Q: The target is an archaeal protein containing a DUF211 domain, and its partner is an 89-residue minibinder.

Target: MGNIKKLVLDVLKPHTPVIIEMAEMLSDIKRVSGVSIFLTEVDQDTEKVKVVIEGNNLKYDKVLEVIRKCGGAVHSVDAVFAGETIVHEVETPQDK

Starting binder: SSERDYRERVYRILLRAARGSPRLRSEVSRRVLYGARSSDREIRGTFLSFILQLAAESRRIARALVRANRRDGRLPPRVLEFVEDQAAQ

Predicted complex (target, then binder):
Amino acid sequence: MGNIKKLVLDVLKPHTPVIIEMAEMLSDIKRVSGVSIFLTEVDQDTEKVKVVIEGNNLKYDKVLEVIRKCGGAVHSVDAVFAGETIVHEVETPQDK
Amino acid sequence: SSERDYRERVYRILLRAARGSPRLRSEVSRRVLYGARSSDREIRGTFLSFILQLAAESRRIARALVRANRRDGRLPPRVLEFVEDQAAQ
């Protein structure tokens, strides 16, 4: 069975509720160990945010439910990390 | 909060109605678009949230929202883009 450890989501929401409240609600989900939310675009009536969720055996449907309750909608799933360990993108020699 | 619970109940009513018939779907679409033009920032945001959520839930509802917006709507560009993307799924 796959074990989702990390999700990176693109979310569109109105300006309220603020991202602080969204982060608090997402962090309260069982099996979530951390949440980071980054504001990527701000328009007159909406915000686009990058939502990063880490944990163990994350349930995407539960994450969606909480985002919906915060007034937002997931536009895309930008990254999914699964398995026993998170496989990170490695630096290439050119990055140095 | 009691306000978040109230919004959830309203959303569920709107979704059920929009799934019930083409006529109710059209009525819900017009009503949420009207709310999304409110001069009150909080009311406007609430209805924009309903629009985003309804469009994400059903391609059929997203298409109804696009049609209603062409007639009487003034959705913010980013919201319209989102709804159109859902309608095209």
């Amino acid at each position: 069975m796959g074990n989702i450890k990390k999700l990176v989501l693109d979310v569109l929401k109105p300006h309220t509720p603020v991202i602080i409240e969204m982060a608090e609600m997402l962090s309260d989900i069982k099996r979530v160990s951390g949440v980071s939310i980054f504001l990527t675009e701000v328009d007159q009536d909406t915000e686009k945010v990058k939502v990063v969720i880490e944990g163990n055996n994350l349930k995407y449907d539960k994450v969606l439910e909480v985002i919906r309750k915060c007034g937002g909608a997931v536009h895309s799933v930008d990254a999914v990390f699964a398995g026993e360990t998170i496989v990170h993108e490695v630096e290439t020699p050119q990055d140095k | 909060s009691s306000e978040r619970d109230y919004r959830e109940r309203v959303y569920r009513i709107l979704l059920r109605a929009a799934r019930g018939s083409p006529r109710l779907r059209s009525e819900v679409s017009r009503r949420v678009l009207y709310g999304a033009r409110s001069s009150d920032r909080e009311i406007r945001g609430t209805f924009l949230s309903f629009i985003l959520q309804l469009a994400a839930e059903s391609r059929r509802i997203a298409r109804a929202l696009v049609r209603a917006n062409r007639r009487d709507g003034r959705l913010p560009p980013r919201v319209l883009e989102f709804v159109e993307d859902q309608a095209a799924q």

Where is the site?

A: It spans the target's helix residues E21, M25, R68 and K69, a strand surface including L12, P14 and H75, and loops carrying D43, D45 and G71. All structures and binding effects here are computed estimates that only experiments could confirm. Each mutant is compared with the template, the best binder so far.

Q: What does R78I do in binder helix 5?

A: Predicted affinity is about the same, so the template stays. Arginine forms salt bridges with target E41 and D43 but sits near the like-charged K48. Isoleucine gives up the bridges, keeps touching target L12 and K48, and adds contact with V42 and T46. The gains and losses may cancel.

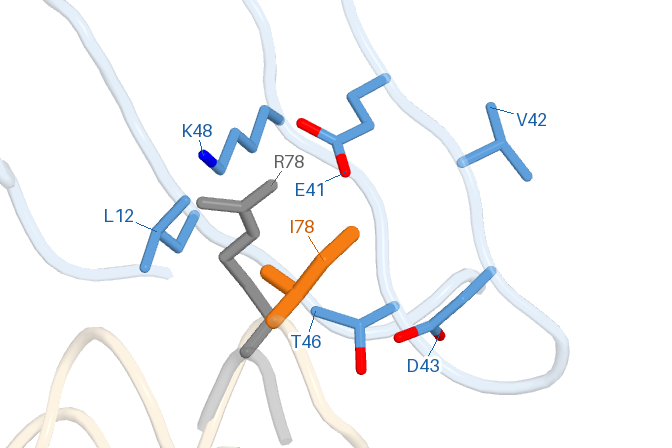
R78I near target L12, E41, D43 and K48, with the old side chain gray, the new one orange and target residues blue. The close-ups each come from a single predicted structure, whose polar contacts are dashed; the text counts only contacts that most of the models share.

Q: And F82Q, in the same helix?

A: This mutant is far less likely to bind, by the model. Phenylalanine rests against target L12, A73 and H75, whereas with glutamine the binder has no reliable predicted placement. That surface probably needs a large nonpolar partner.

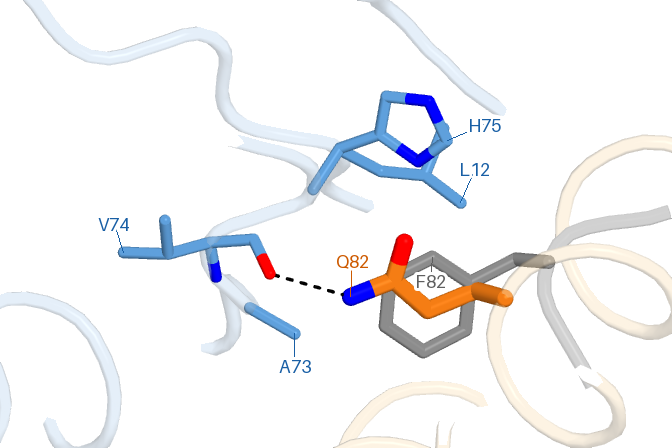
F82Q with target L12, A73, V74 and H75.

Q: What about Q53N in helix 3?

A: Predicted binding is much stronger, and this becomes the template. Both amides touch target R68, but the shorter asparagine hydrogen-bonds to the backbone of G72 instead of that of R68. Binder F82 also gains contact with target V74, suggesting a closer fit, although binder L48 loses its hold on target D45.

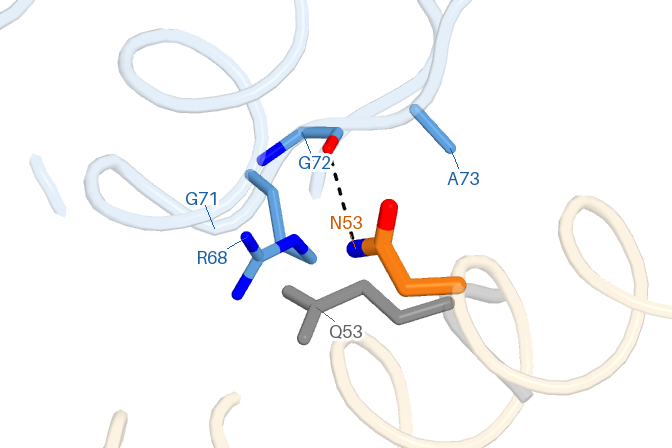
Q53N beside target R68, G71, G72 and A73.

Q: How does R12T fare in helix 1?

A: It is level by the score and is not kept. Arginine lies near the like-charged target R68, while threonine makes no lasting contact. Any repulsion there apparently costs little.

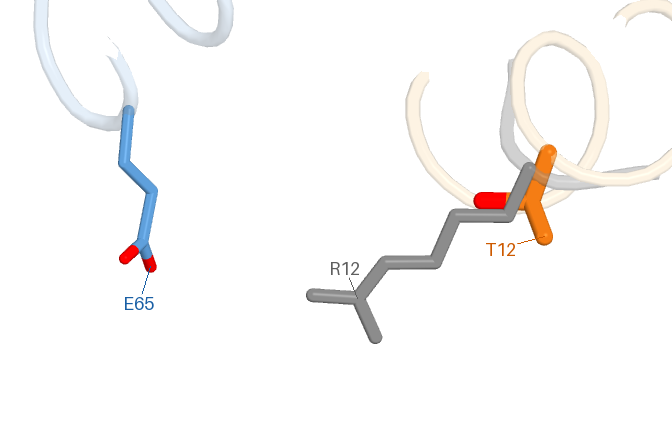
R12T with target E65.

Q: And its neighbor, Y11V?

A: Predicted affinity is lower. Tyrosine lies against target R68, which valine fails to reach. Binder E57 replaces E8 as that arginine's salt-bridge partner, and binder N53 loses its bond to target G72. The ring may help hold this region in place.

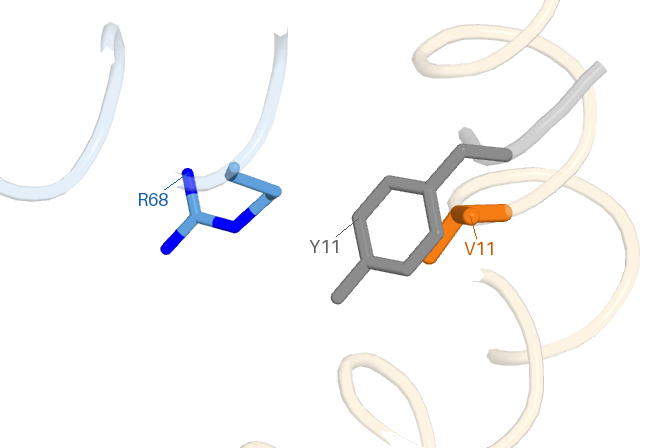
Y11V beside target R68.

Q: What happens with E8Q, also in helix 1?

A: The mutant is inferior by the score. Glutamate forms a salt bridge with target R68 and touches K69; neutral glutamine keeps only the K69 contact. The lost bridge is the visible difference, though that does not establish the cause.

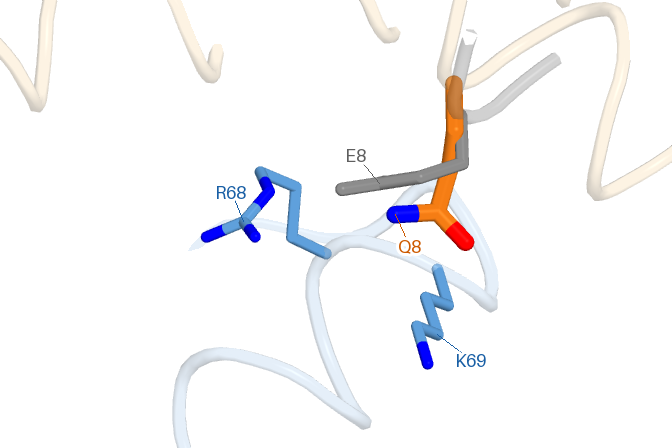
E8Q with target R68 and K69.

Q: And reversing the charge with E8K?

A: Predicted binding is much weaker. Lysine keeps neither of glutamate's contacts, plausibly because target R68 and K69 repel it. Binder Y11 also loses target R68, and binder N53 its bond to target G72.

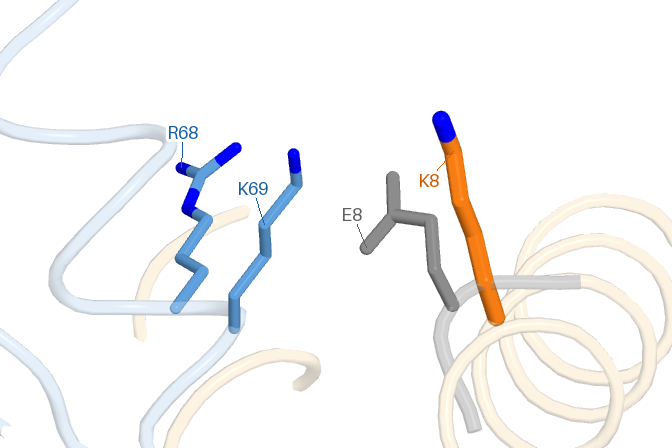
E8K facing target R68 and K69.

Q: What does S49N do in helix 3?

A: The model makes it far less likely to bind. Serine touches target P14 and G71 and hydrogen-bonds to the G71 backbone. Asparagine keeps the bond but loses P14, suggesting that a larger side chain fits this spot poorly.

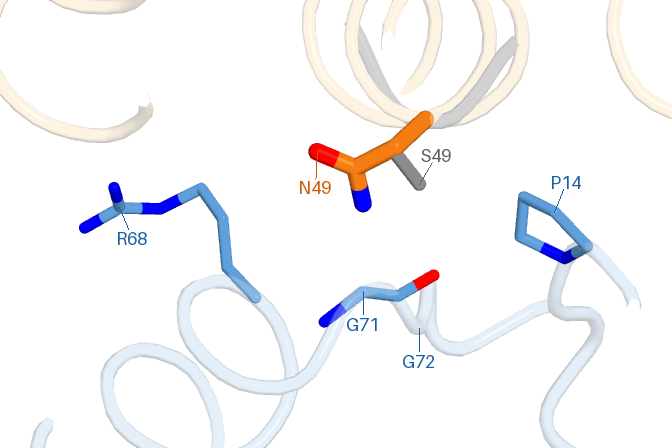
S49N among target P14, R68, G71 and G72.

Q: And L52H, a turn further along?

A: Predicted affinity is far lower. Leucine makes a hydrophobic contact with target L12, and with histidine the model cannot place the binder with confidence. A more polar, rigid ring probably suits this greasy spot badly.

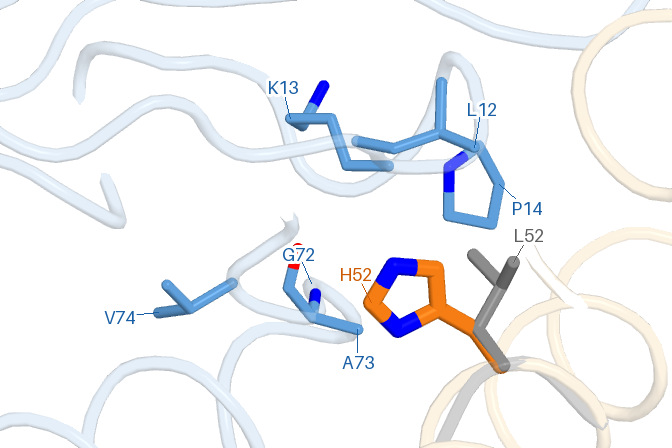
L52H laid onto the template's pose, near target L12, P14 and A73.

Q: How about S49T?

A: Predicted binding is weaker, though the drop is smaller than with asparagine. Threonine also preserves the bond to target G71 and loses P14. Even one extra methyl group seems to disturb the fit.

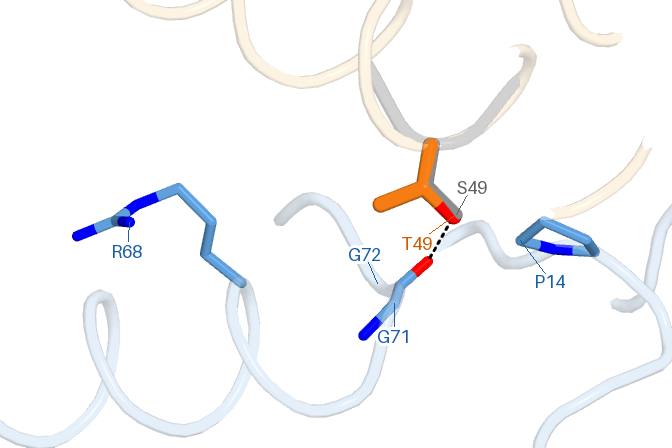
S49T with target P14, R68, G71 and G72.

Q: What about E8N?

A: The score is essentially unchanged, and the template stays. Like glutamine, asparagine touches target K69 and loses the salt bridge with R68. The bridge therefore appears dispensable, and the contacts do not explain why the two amides fare differently.

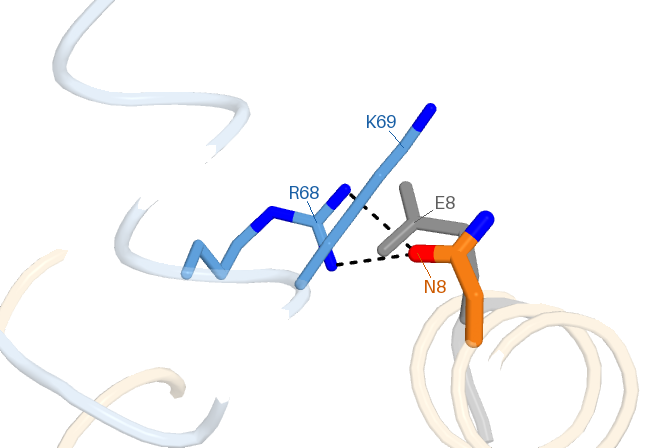
E8N beside target R68 and K69.

Q: And F82T?

A: It is far inferior by the score. In this template, phenylalanine covers target L12, A73, V74 and H75. Threonine reaches only H75, and binder D85 loses its hydrogen bond to that histidine. The side chain seems too small to span the patch.

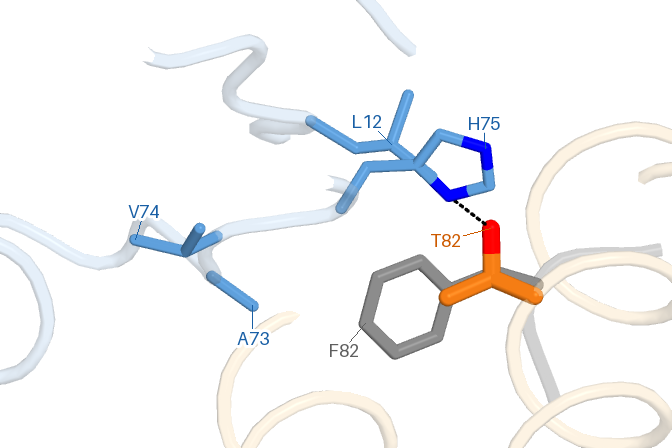
F82T against target L12, A73, V74 and H75.

Q: What does L48K do in helix 3?

A: This mutant is less likely to bind, by the model. Leucine only grazes target P14 and D45, while lysine contacts P14 and forms a salt bridge with D45. However, binder R44 loses its own bridge to D45, so the new pair may simply displace an existing one.

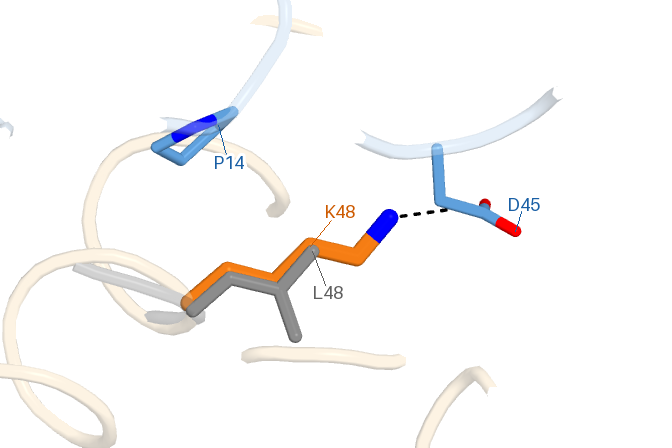
L48K with target P14 and D45.

Q: And Q86F, near the end of helix 5?

A: Predicted affinity is higher, so this becomes the template, carrying Q53N with it. Glutamine only brushes target H75, whereas phenylalanine settles against it, and binder N53 gains contact with target A73. The ring plausibly extends the nonpolar surface begun by binder F82.

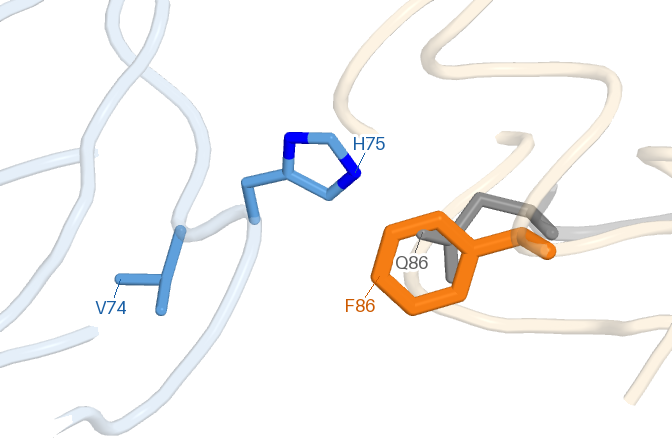
Q86F beside target V74 and H75.

Q: How does R4H fare in helix 1?

A: Predicted binding is about as strong, and the change is not kept. Histidine replaces arginine's salt bridge to target E21 with a hydrogen bond, still touches M25, and bonds to the K69 backbone. Binder D5 also pairs with target K69, so the new interactions may compensate.

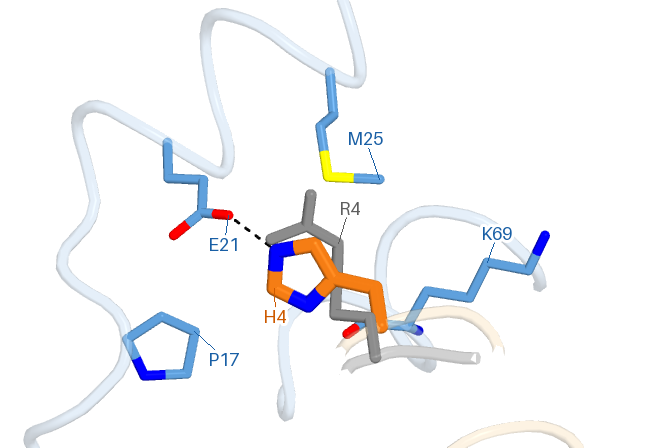
R4H among target P17, E21, M25 and K69.

Q: What about F82S?

A: Predicted affinity is much lower. Serine hydrogen-bonds to target H75 but abandons L12, A73 and V74. As with glutamine and threonine, a polar group seems a poor substitute for the ring's broad coverage.

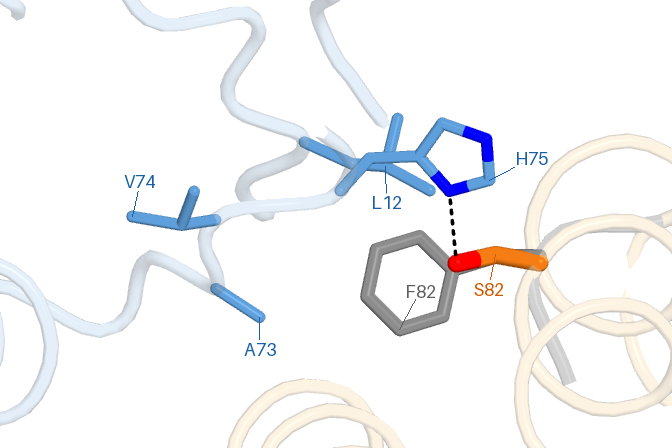
F82S with target L12, A73, V74 and H75.

Q: And R7K in helix 1?

A: It is about as likely to bind, by the model, and the template stays. Arginine just skims target K69 and lysine makes no persistent contact, so there is probably little to lose.

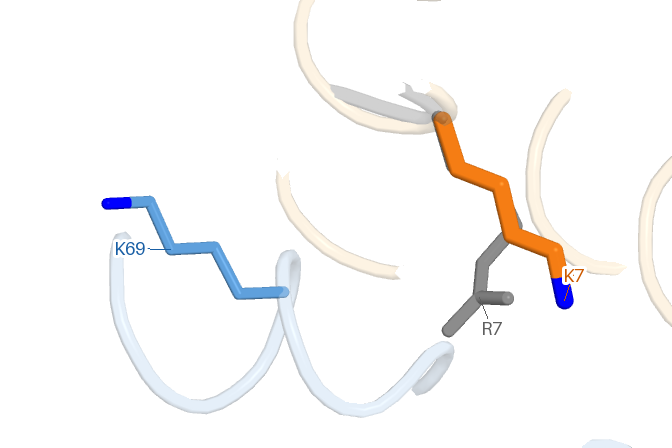
R7K near target K69.

Q: What happens with N53E?

A: Predicted binding is far weaker. Glutamate gains a salt bridge with target R68 but loses asparagine's contact with A73 and bond to the G72 backbone. Binder E8 also slips off target K69. Since glutamine also trails asparagine, the short amide's fit appears to matter more than charge pairing.

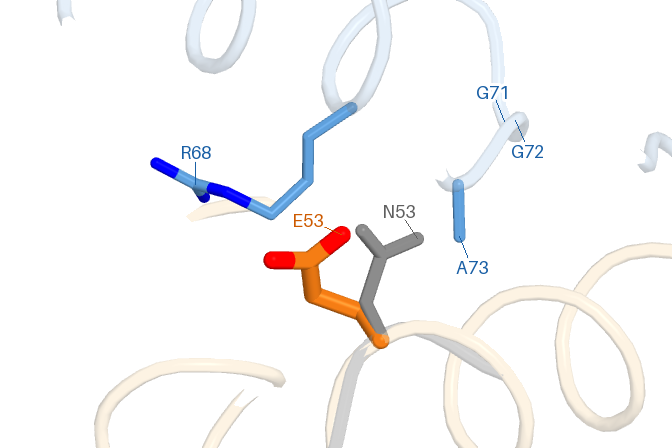
N53E beside target R68, G71, G72 and A73.

Q: Which design is best overall?

A: Q53N+Q86F, which is far superior to the start by the score and has a confidently predicted interface.

Final binder: SSERDYRERVYRILLRAARGSPRLRSEVSRRVLYGARSSDREIRGTFLSFILNLAAESRRIARALVRANRRDGRLPPRVLEFVEDFAAQ

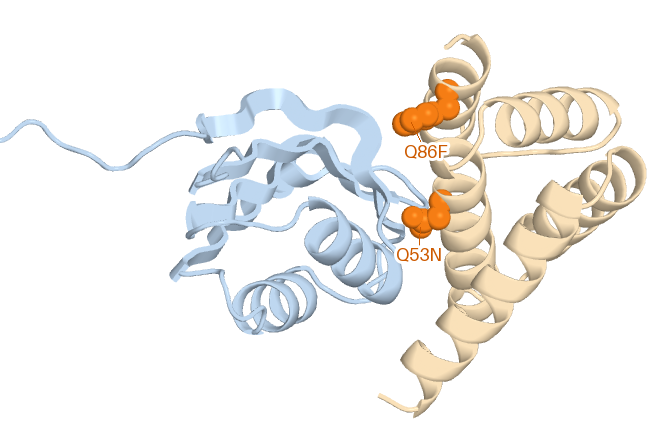
The final complex, with the target pale blue, the binder pale orange and the side chains of Q53N+Q86F as orange spheres.

Q: What does this target want from a binder?

A: The predictions favor nonpolar coverage of its strand surface: binder L52 against target L12, binder F82 across target L12, A73, V74 and H75, and binder F86 against target H75. Beside the target's glycine loop, they favor compact polar side chains that bond to backbone: serine at binder position 49 and asparagine at 53. Binder Y11 is preferred over valine against target R68. Binder positions 4, 7, 12 and 78 tolerate the changes tried, and position 8 accepts glutamate or asparagine.

The predictions argue against polar replacements at binder positions 52 and 82, extra bulk at 49, longer side chains at 53, and lysine or, less severely, glutamine at 8. They also caution against valuing a salt bridge for its own sake: L48K and N53E each add one, yet both lower predicted affinity.